The surface this nanobody covers on its target, a Suppressor of fused (SUFU) protein from Actinomycetes, runs from a helix through a loop and into a strand, with the N-terminal segment and a second helix at its edges. Every structure here is modelled, and every effect on binding comes from computation rather than experiment.

The target sequence is: MTVPEGHGVSPYAELMLCLPADWPLTRLTGLDDDPAGWPLRVLKQVARLPHEYGTWIGEWHSVPNGDPAQPYATDTPFAGVVVTPMLRVPPEARTIAVRSGIRIALLALIPLHPDEIAVKVEHGTDALIEVLDRGRVTELLEPRRRSYA

The starting nanobody is: QVQLVESGGGLVQAGDSLRLSCAASGRTSSIHTVAWFRQAPGKEREFVAAIIPKILLTYYADSVRGRFTISKDNAKNTVNLRMNSLKSEDTAIYYCAAVNTPLGYEINRPEKYDYWGQGTQVTVSS

Co-folded model of the target and the binder:
């Protein structure tokens, strides 16, 4: 297995979501009763998984929103995320050095439609990558993007 | 006290697909991680795949990534391993294993699993 030796939280990674410029930032509170807050809720939910479940999360891991997967809010069909490298930046910008000998990976969350989640479950990561490539899907959140499954 | 029973093994040809199932009974709500291991003759038991059922997070050995898929079936209370594009190197006894505690990066270590099935033979012929 190629995963880092670890402690239940690692690798050293920061999770991010890239929001469109017109996202209502004053409503990014993480409260369950505001539909515009779901990106922050998802980010916090996924960031807590390694600690809460004694596990690790890396590139191309997927996290459905429940079982069965449910939309994150009433105004979005997205029902899960996949963890990806930063697709819009060169590979050398996908990590940062913060101290001597320590590098932090920058990982993005890409929201997925239920049928895109199903592609990964049924056919694996390479099939999902083909779906995302077909739609030119990146870490920049497109709230109305269609499924490319 | 958890009991695990594998099924779905058999003889197939290279390139075929096969689905293994692991049925769990007993105190299944306490299970944290379920995994598949395999053992070929003369070799040590080797990690194949794992799932954390509560959050559906999955892990794969490099040798099977892209070909094998682990999933949960809530209706049947099983953990399944779908094996596509089978090769002769996949010939082994496949074991289902479970543990009630988190394993972190040790999810691939067979000695960390407390409950084991009896195994099911998978044979891939050319």
């Amino acid at each position: 297995m190629t995963v880092p030796e670890g402690h239940g939280v690692s690798p050293y990674a920061e999770l991010m979501l890239c929001l469109p410029a017109d996202w209502p930032l004053t409503r990014l509170t993480g409260l369950d009763d505001d539909p515009a807050g779901w990106p922050l809720r998802v980010l916090k939910q996924v960031a807590r998984l390694p600690h809460e479940y004694g596990t690790w999360i890396g590139e191309w891991h997927s996290v459905p929103n429940g079982d069965p997967a449910q939309p994150y809010a009433t105004d979005t069909p997205f029902a899960g995320v996949v963890v990806t490298p930063m697709l819009r930046v060169p590979p050398e910008a996908r990590t940062i050095a913060v101290r001597s000998g320590i590098r932090i990976a920058l990982l993005a969350l890409i929201p997925l439609h239920p049928d895109e989640i199903a592609v990964k479950v049924e056919h694996g990561t390479d099939a999902l990558i083909e779906v995302l490539d077909r739609g030119r899907v990146t870490e920049l959140l497109e709230p109305r993007r269609r499924s490319y499954a | 006290q958890v009991q695990l029973v594998e099924s779905g093994g058999g003889l197939v040809q290279a390139g075929d697909s096969l689905r293994l199932s692991c049925a769990a009974s007993g105190r299944t709500s306490s299970i944290h991680t379920v995994a598949w291991f395999r053992q070929a003759p003369g070799k040590e038991r080797e990690f194949v795949a794992a799932i954390i059922p509560k959050i559906l997070l999955t892990y794969y050995a490099d040798s099977v990534r892209g070909r094998f898929t682990i999933s949960k079936d809530n209706a049947k209370n099983t953990v399944n391993l779908r094996m596509n594009s089978l090769k002769s190197e996949d010939t082994a006894i496949y074991y289902c294993a479970a543990v009630n505690t988190p394993l972190g990066y040790e999810i691939n270590r067979p000695e960390k699993y407390d409950y084991w099935g009896q195994g099911t033979q998978v044979t891939v012929s050319s």

Residues are numbered sequentially along each chain, not by an antibody scheme. At the start, the binder's CDR2 lies across the target's L49, Y53, T55, W56, H61 and P64, while CDR3 meets the target's G54, W56 and N-terminal segment. Binder H32 in CDR1 and several framework residues add polar contacts. Each variant makes one swap in the parent, the best design up to that point.

Following L57->M, the complex is predicted to show impaired binding. In the parent, this CDR2 leucine packs against H61 in the target's strand, but the methionine variant cannot be placed reliably on the target. Methionine is similarly hydrophobic yet longer and more flexible, so the compact shape of leucine may matter. L57 stays.

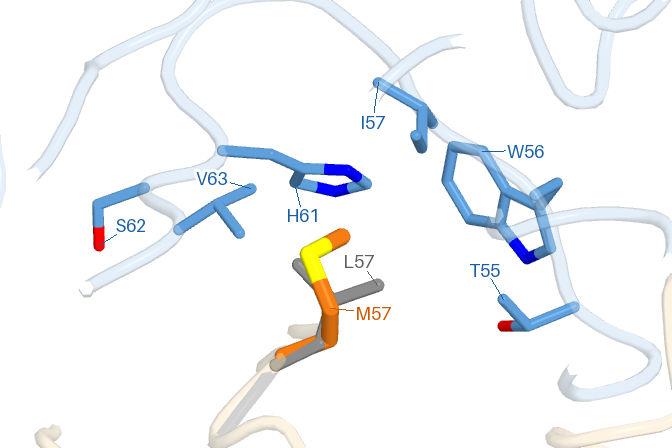
L57->M is shown near target T55, W56, I57 and H61, with the old side chain gray, the new one orange and target residues blue. Here and below, any dashes link polar atoms that lie close in one sampled model; some don't hold up in repeat predictions, and the text doesn't count them.

The K112->E variant should bind the target less tightly than the parent. This CDR3 lysine makes no lasting contact with the target, yet reversing its charge leaves the binding pose uncertain. The contacts do not explain the loss, and lysine is retained.

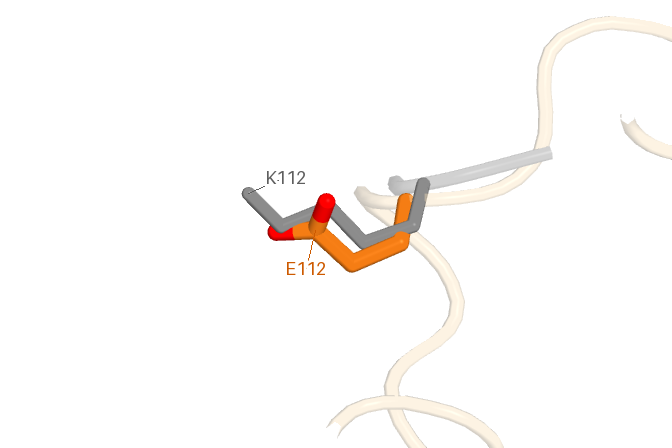
K112->E is shown, with no target residue close enough to be drawn.

Next, Y59->F is examined, and predicted binding is enhanced by it. The CDR2 tyrosine hydrogen-bonds to target T55 and to the backbone of target W56, and its ring packs against W56 and H61. Phenylalanine gives up both hydrogen bonds but keeps the ring contacts, while binder L57 gains a contact with target T55. A buried hydroxyl must pay for the water it sheds, and these bonds may not cover that cost. The F59 design becomes the parent.

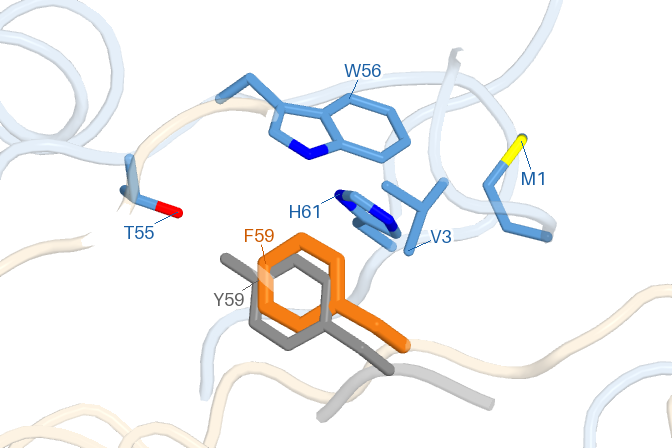
Y59->F is shown with target T55, W56 and H61.

The predicted effect of N108->H on target engagement is negligible. The CDR3 asparagine rests against E5 in the target's N-terminal segment, whereas histidine finds no stable partner. That contact apparently contributes little, and the parent is kept.

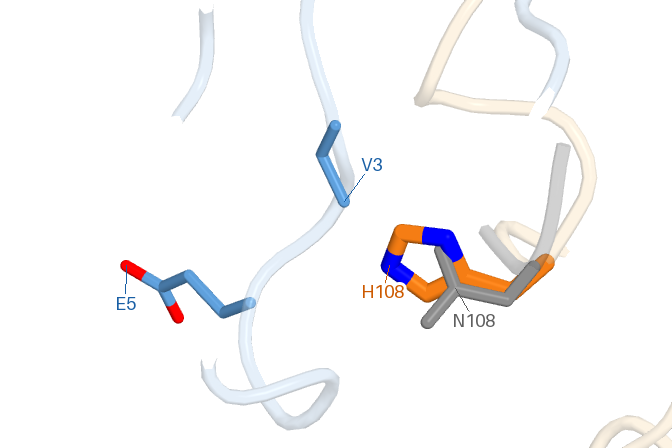
N108->H is shown with target V3 and E5.

With N108->D, computed binding is likely equal to that of the parent. Aspartate also loses the contact with target E5, and its negative charge near that glutamate brings no evident penalty. Both replacements suggest a tolerant position at the rim of the interface. N108 remains.

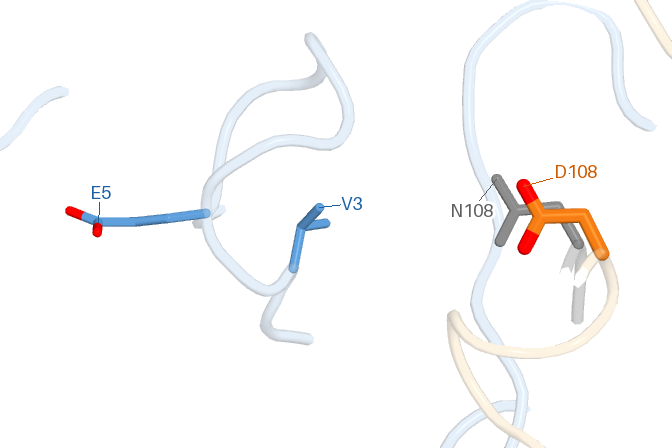
N108->D is shown with target V3 and E5.

I52->Y is likely a large setback for binding. The CDR2 isoleucine packs against T55 in the target's central loop, and with tyrosine the model settles on no dependable arrangement. A long, rigid ring probably does not fit the space that suits a short, branched side chain. I52 is kept.

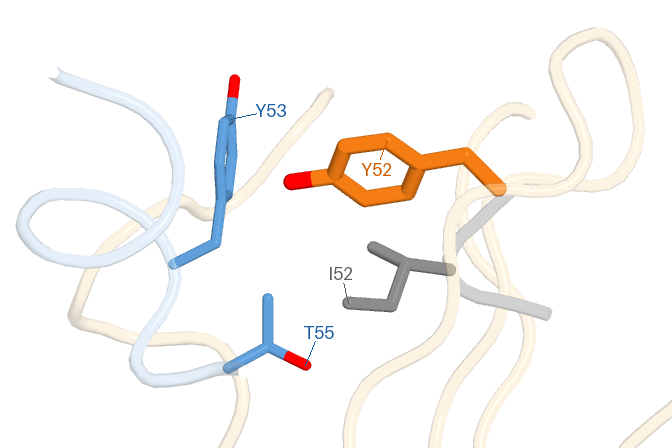
I52->Y is shown with target Y53 and T55.

Following P102->L, the complex is predicted to show severely impaired binding. The CDR3 proline lies against target G54, and the leucine variant has no well-defined pose. Because glycine lacks a side chain, the binder can approach the target's backbone closely here. Leucine may crowd that approach, and it also removes proline's restraint on the loop. The proline stays.

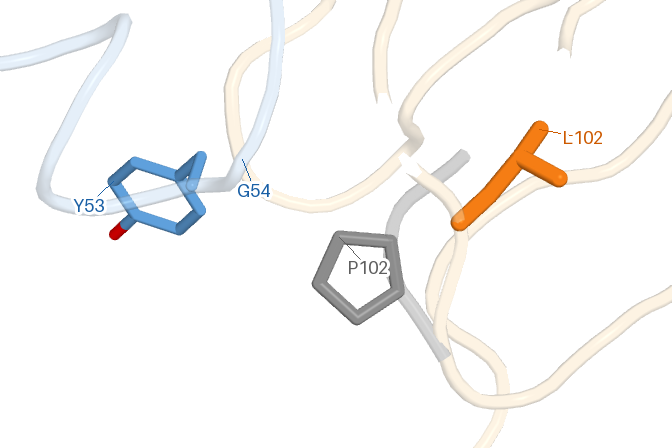
P102->L is shown laid onto the parent's pose, with target Y53 and G54.

The Y105->T variant should bind less tightly than the parent. The CDR3 tyrosine packs against target W56, while threonine instead touches target T2, V3 and P4. These contacts near the chain's end apparently cannot replace a broad aromatic face against tryptophan, so Y105 is retained.

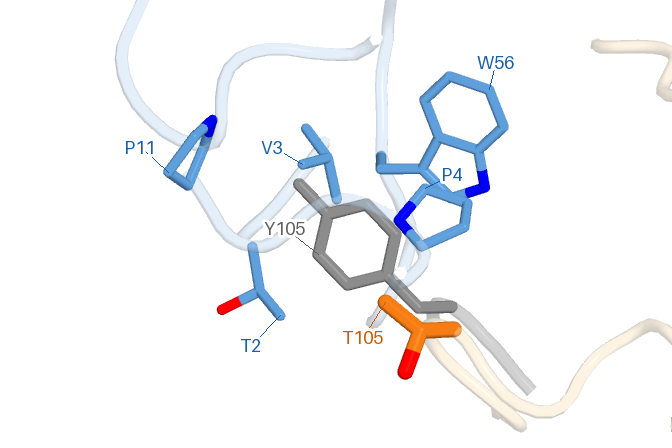
Y105->T is shown with target T2, V3, P4 and W56.

When G104->P is examined, predicted binding is greatly diminished. In the parent, this CDR3 glycine forms a backbone-to-backbone hydrogen bond with target G54, but the proline variant yields no trustworthy complex. Proline has no amide hydrogen to donate and cannot adopt many of the backbone angles open to glycine. Either limitation could break the pairing, and G104 stays.

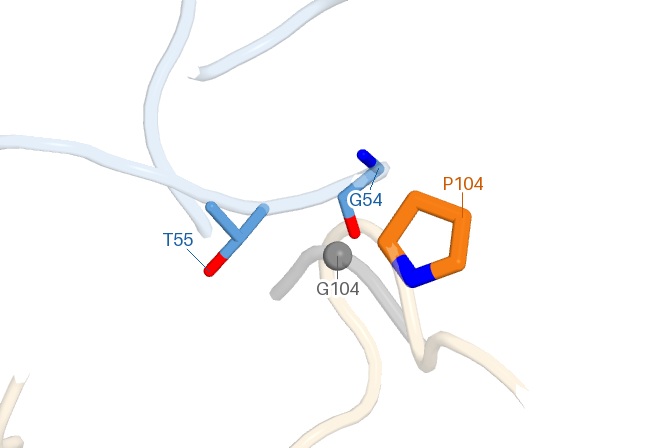
G104->P is shown with target G54 and T55.

The predicted effect of P102->F on target engagement is a sharp reduction. Where proline sits against target G54, phenylalanine, like leucine, leaves the binder's placement unresolved. Both replacements are larger than proline and both free the backbone, so crowding and loss of loop shape remain equally plausible causes. The parent stands.

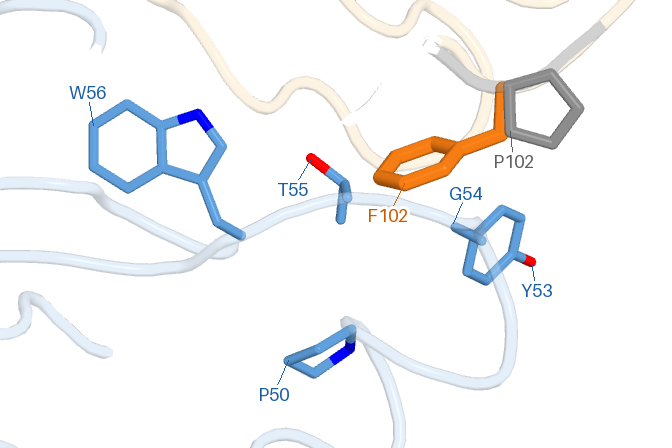
P102->F is shown laid onto the parent's pose, with target P50, Y53, G54, T55 and W56.

With R109->G, computed binding is likely on a par with that of the parent. Neither arginine nor glycine holds a steady contact with the target at this CDR3 position. Binder L57 loses its contact with target T55, at no apparent cost. The long, charged side chain seems dispensable, but removing it gains nothing, so R109 remains.

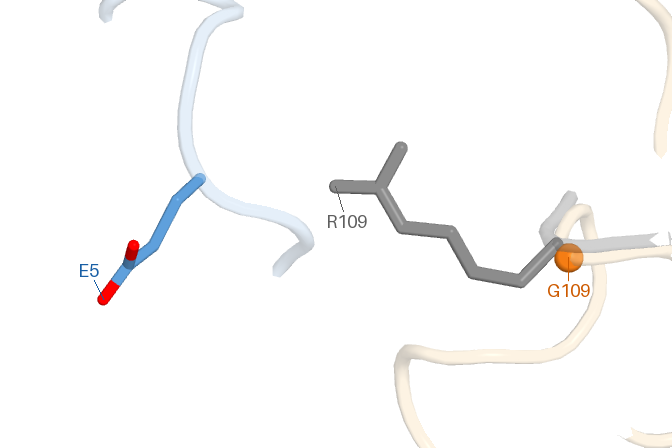
R109->G is shown with target E5.

L103->T is likely an improvement in binding. Both side chains only graze target G54, and the contact between binder L57 and target T55 is lost, so the contacts do not explain the gain. One possibility is that a small polar residue suits this largely unengaged spot between binder P102 and G104 better than a hydrophobic one. T103 joins F59 in the new parent.

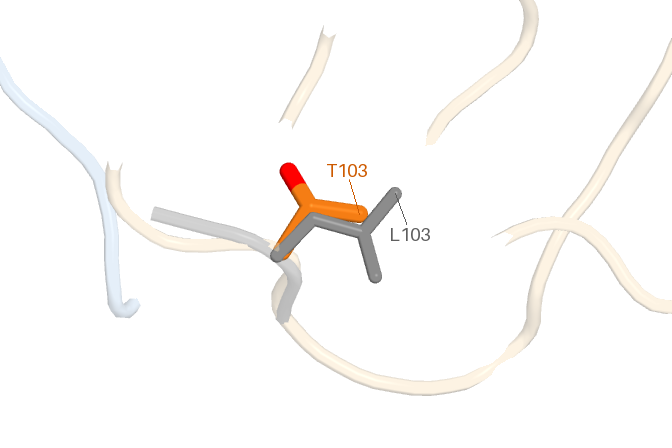
L103->T is shown, with no target residue close enough to be drawn.

Following I55->W, the complex is predicted to show much weaker binding. The CDR2 isoleucine packs against L49 and Y53 on the target's helix, and the tryptophan variant has no convincing docked position. The patch is hydrophobic, but an indole ring is probably too bulky for it. I55 is kept.

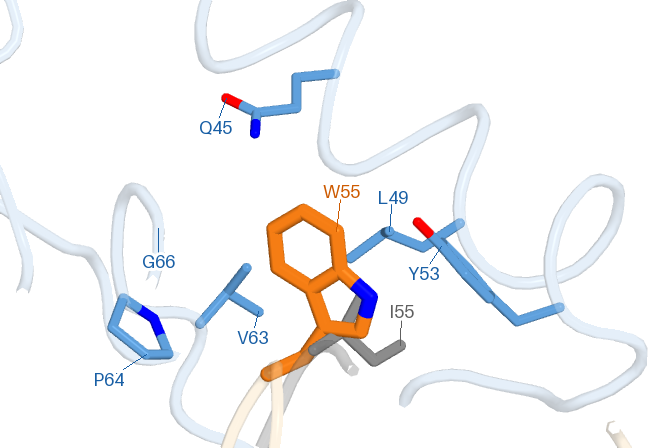
I55->W is shown with target L49, Y53, V63 and P64.

The T103->I variant should bind far less tightly than the parent. Isoleucine, like threonine, merely brushes target G54, but nearby binder Y105 loses its packing against target P4, hinting at a shift in CDR3. Threonine and isoleucine both branch at the beta carbon, so branching alone cannot account for threonine's advantage. Its smaller size or its hydroxyl better explains why it outperforms both isoleucine and leucine. T103 stays.

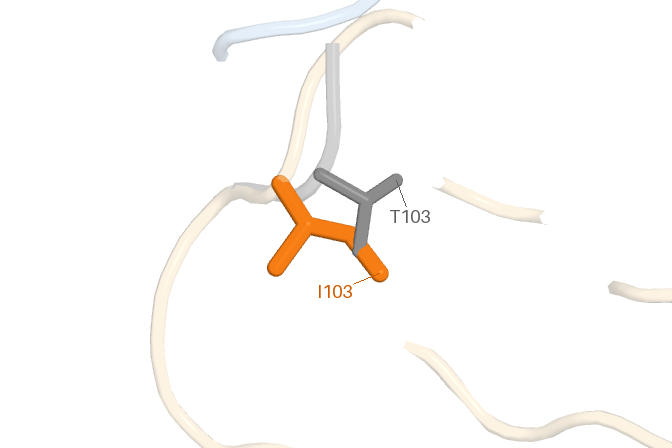
T103->I is shown, with no target residue close enough to be drawn.

Here T58->I is examined, and predicted binding is strongly diminished by it. The CDR2 threonine lightly touches target H61 and K120, while isoleucine keeps only the slight contact with H61. In addition, the salt bridge between binder R82 and target E122 disappears. The larger, nonpolar side chain may disturb how the framework meets the helix carrying K120 and E122. T58 is retained.

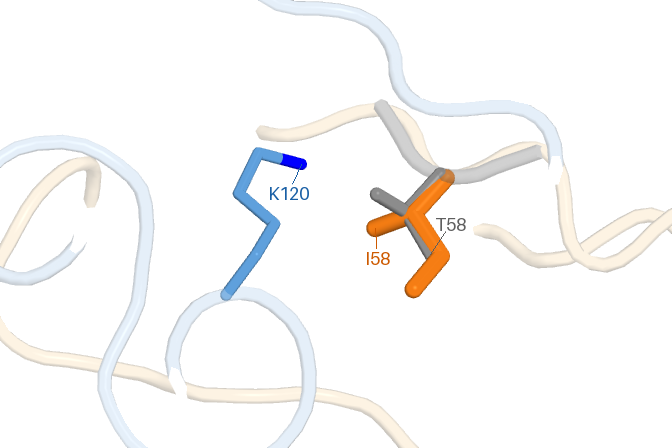
T58->I is shown with target K120.

The predicted effect of I107->E on target engagement is an improvement. The CDR3 isoleucine scarcely reaches target W56, whereas glutamate both packs against it and forms a hydrogen bond to it. Glutamate's methylene groups can lie along a ring while its carboxylate accepts a hydrogen bond, a combination that plausibly suits tryptophan. E107 is carried forward.

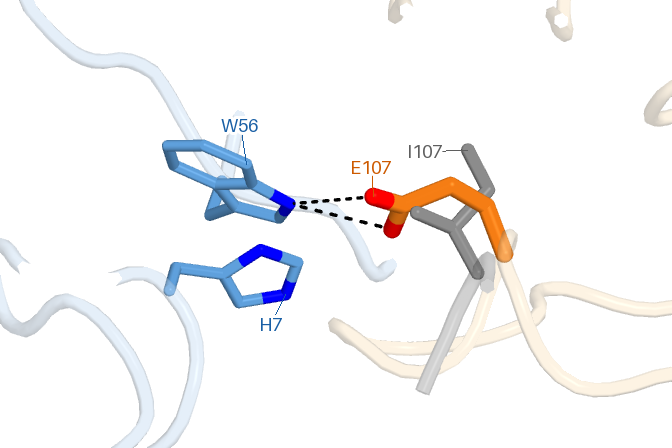
I107->E is shown with target H7 and W56.

The best design overall is Y59->F + L103->T + I107->E. It is predicted to bind far better than the starting nanobody, although its modelled interface is only moderately confident.

Its sequence is: QVQLVESGGGLVQAGDSLRLSCAASGRTSSIHTVAWFRQAPGKEREFVAAIIPKILLTFYADSVRGRFTISKDNAKNTVNLRMNSLKSEDTAIYYCAAVNTPTGYEENRPEKYDYWGQGTQVTVSS

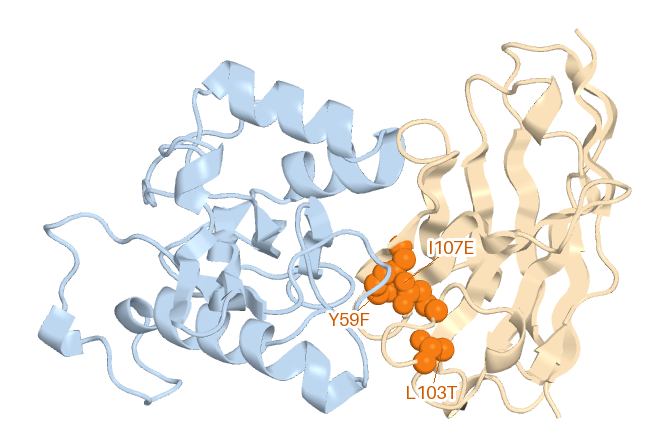
The whole final complex is shown with the target pale blue, the binder pale orange and the side chains that differ from the start as orange spheres.

The predictions favor a binder that closely follows the target's loop from G54 to W56. Target W56 is best met by aromatic rings at binder positions 59 and 105, with phenylalanine preferred to tyrosine at 59, and by a glutamate at 107 that adds a hydrogen bond. Target G54 calls for proline at binder position 102 and glycine at 104, with a small polar threonine between them. In CDR2, medium-sized aliphatic side chains are favored: I52 against target T55, I55 against target L49 and Y53, and L57 against target I57 and H61.

Around this core, binder H32 hydrogen-bonds to the backbone of target Y53, binder K72 and N74 engage target D67, and binder R82 pairs with target E122, though none of these binder residues is tested by a swap. Binder positions 108 and 109 tolerate the changes tried without benefiting from them. The predictions argue against bulky replacements at binder positions 52, 55 and 102, methionine at 57, proline at 104, loss of the ring at 105, isoleucine in place of threonine at 58 or 103, and charge reversal at 112.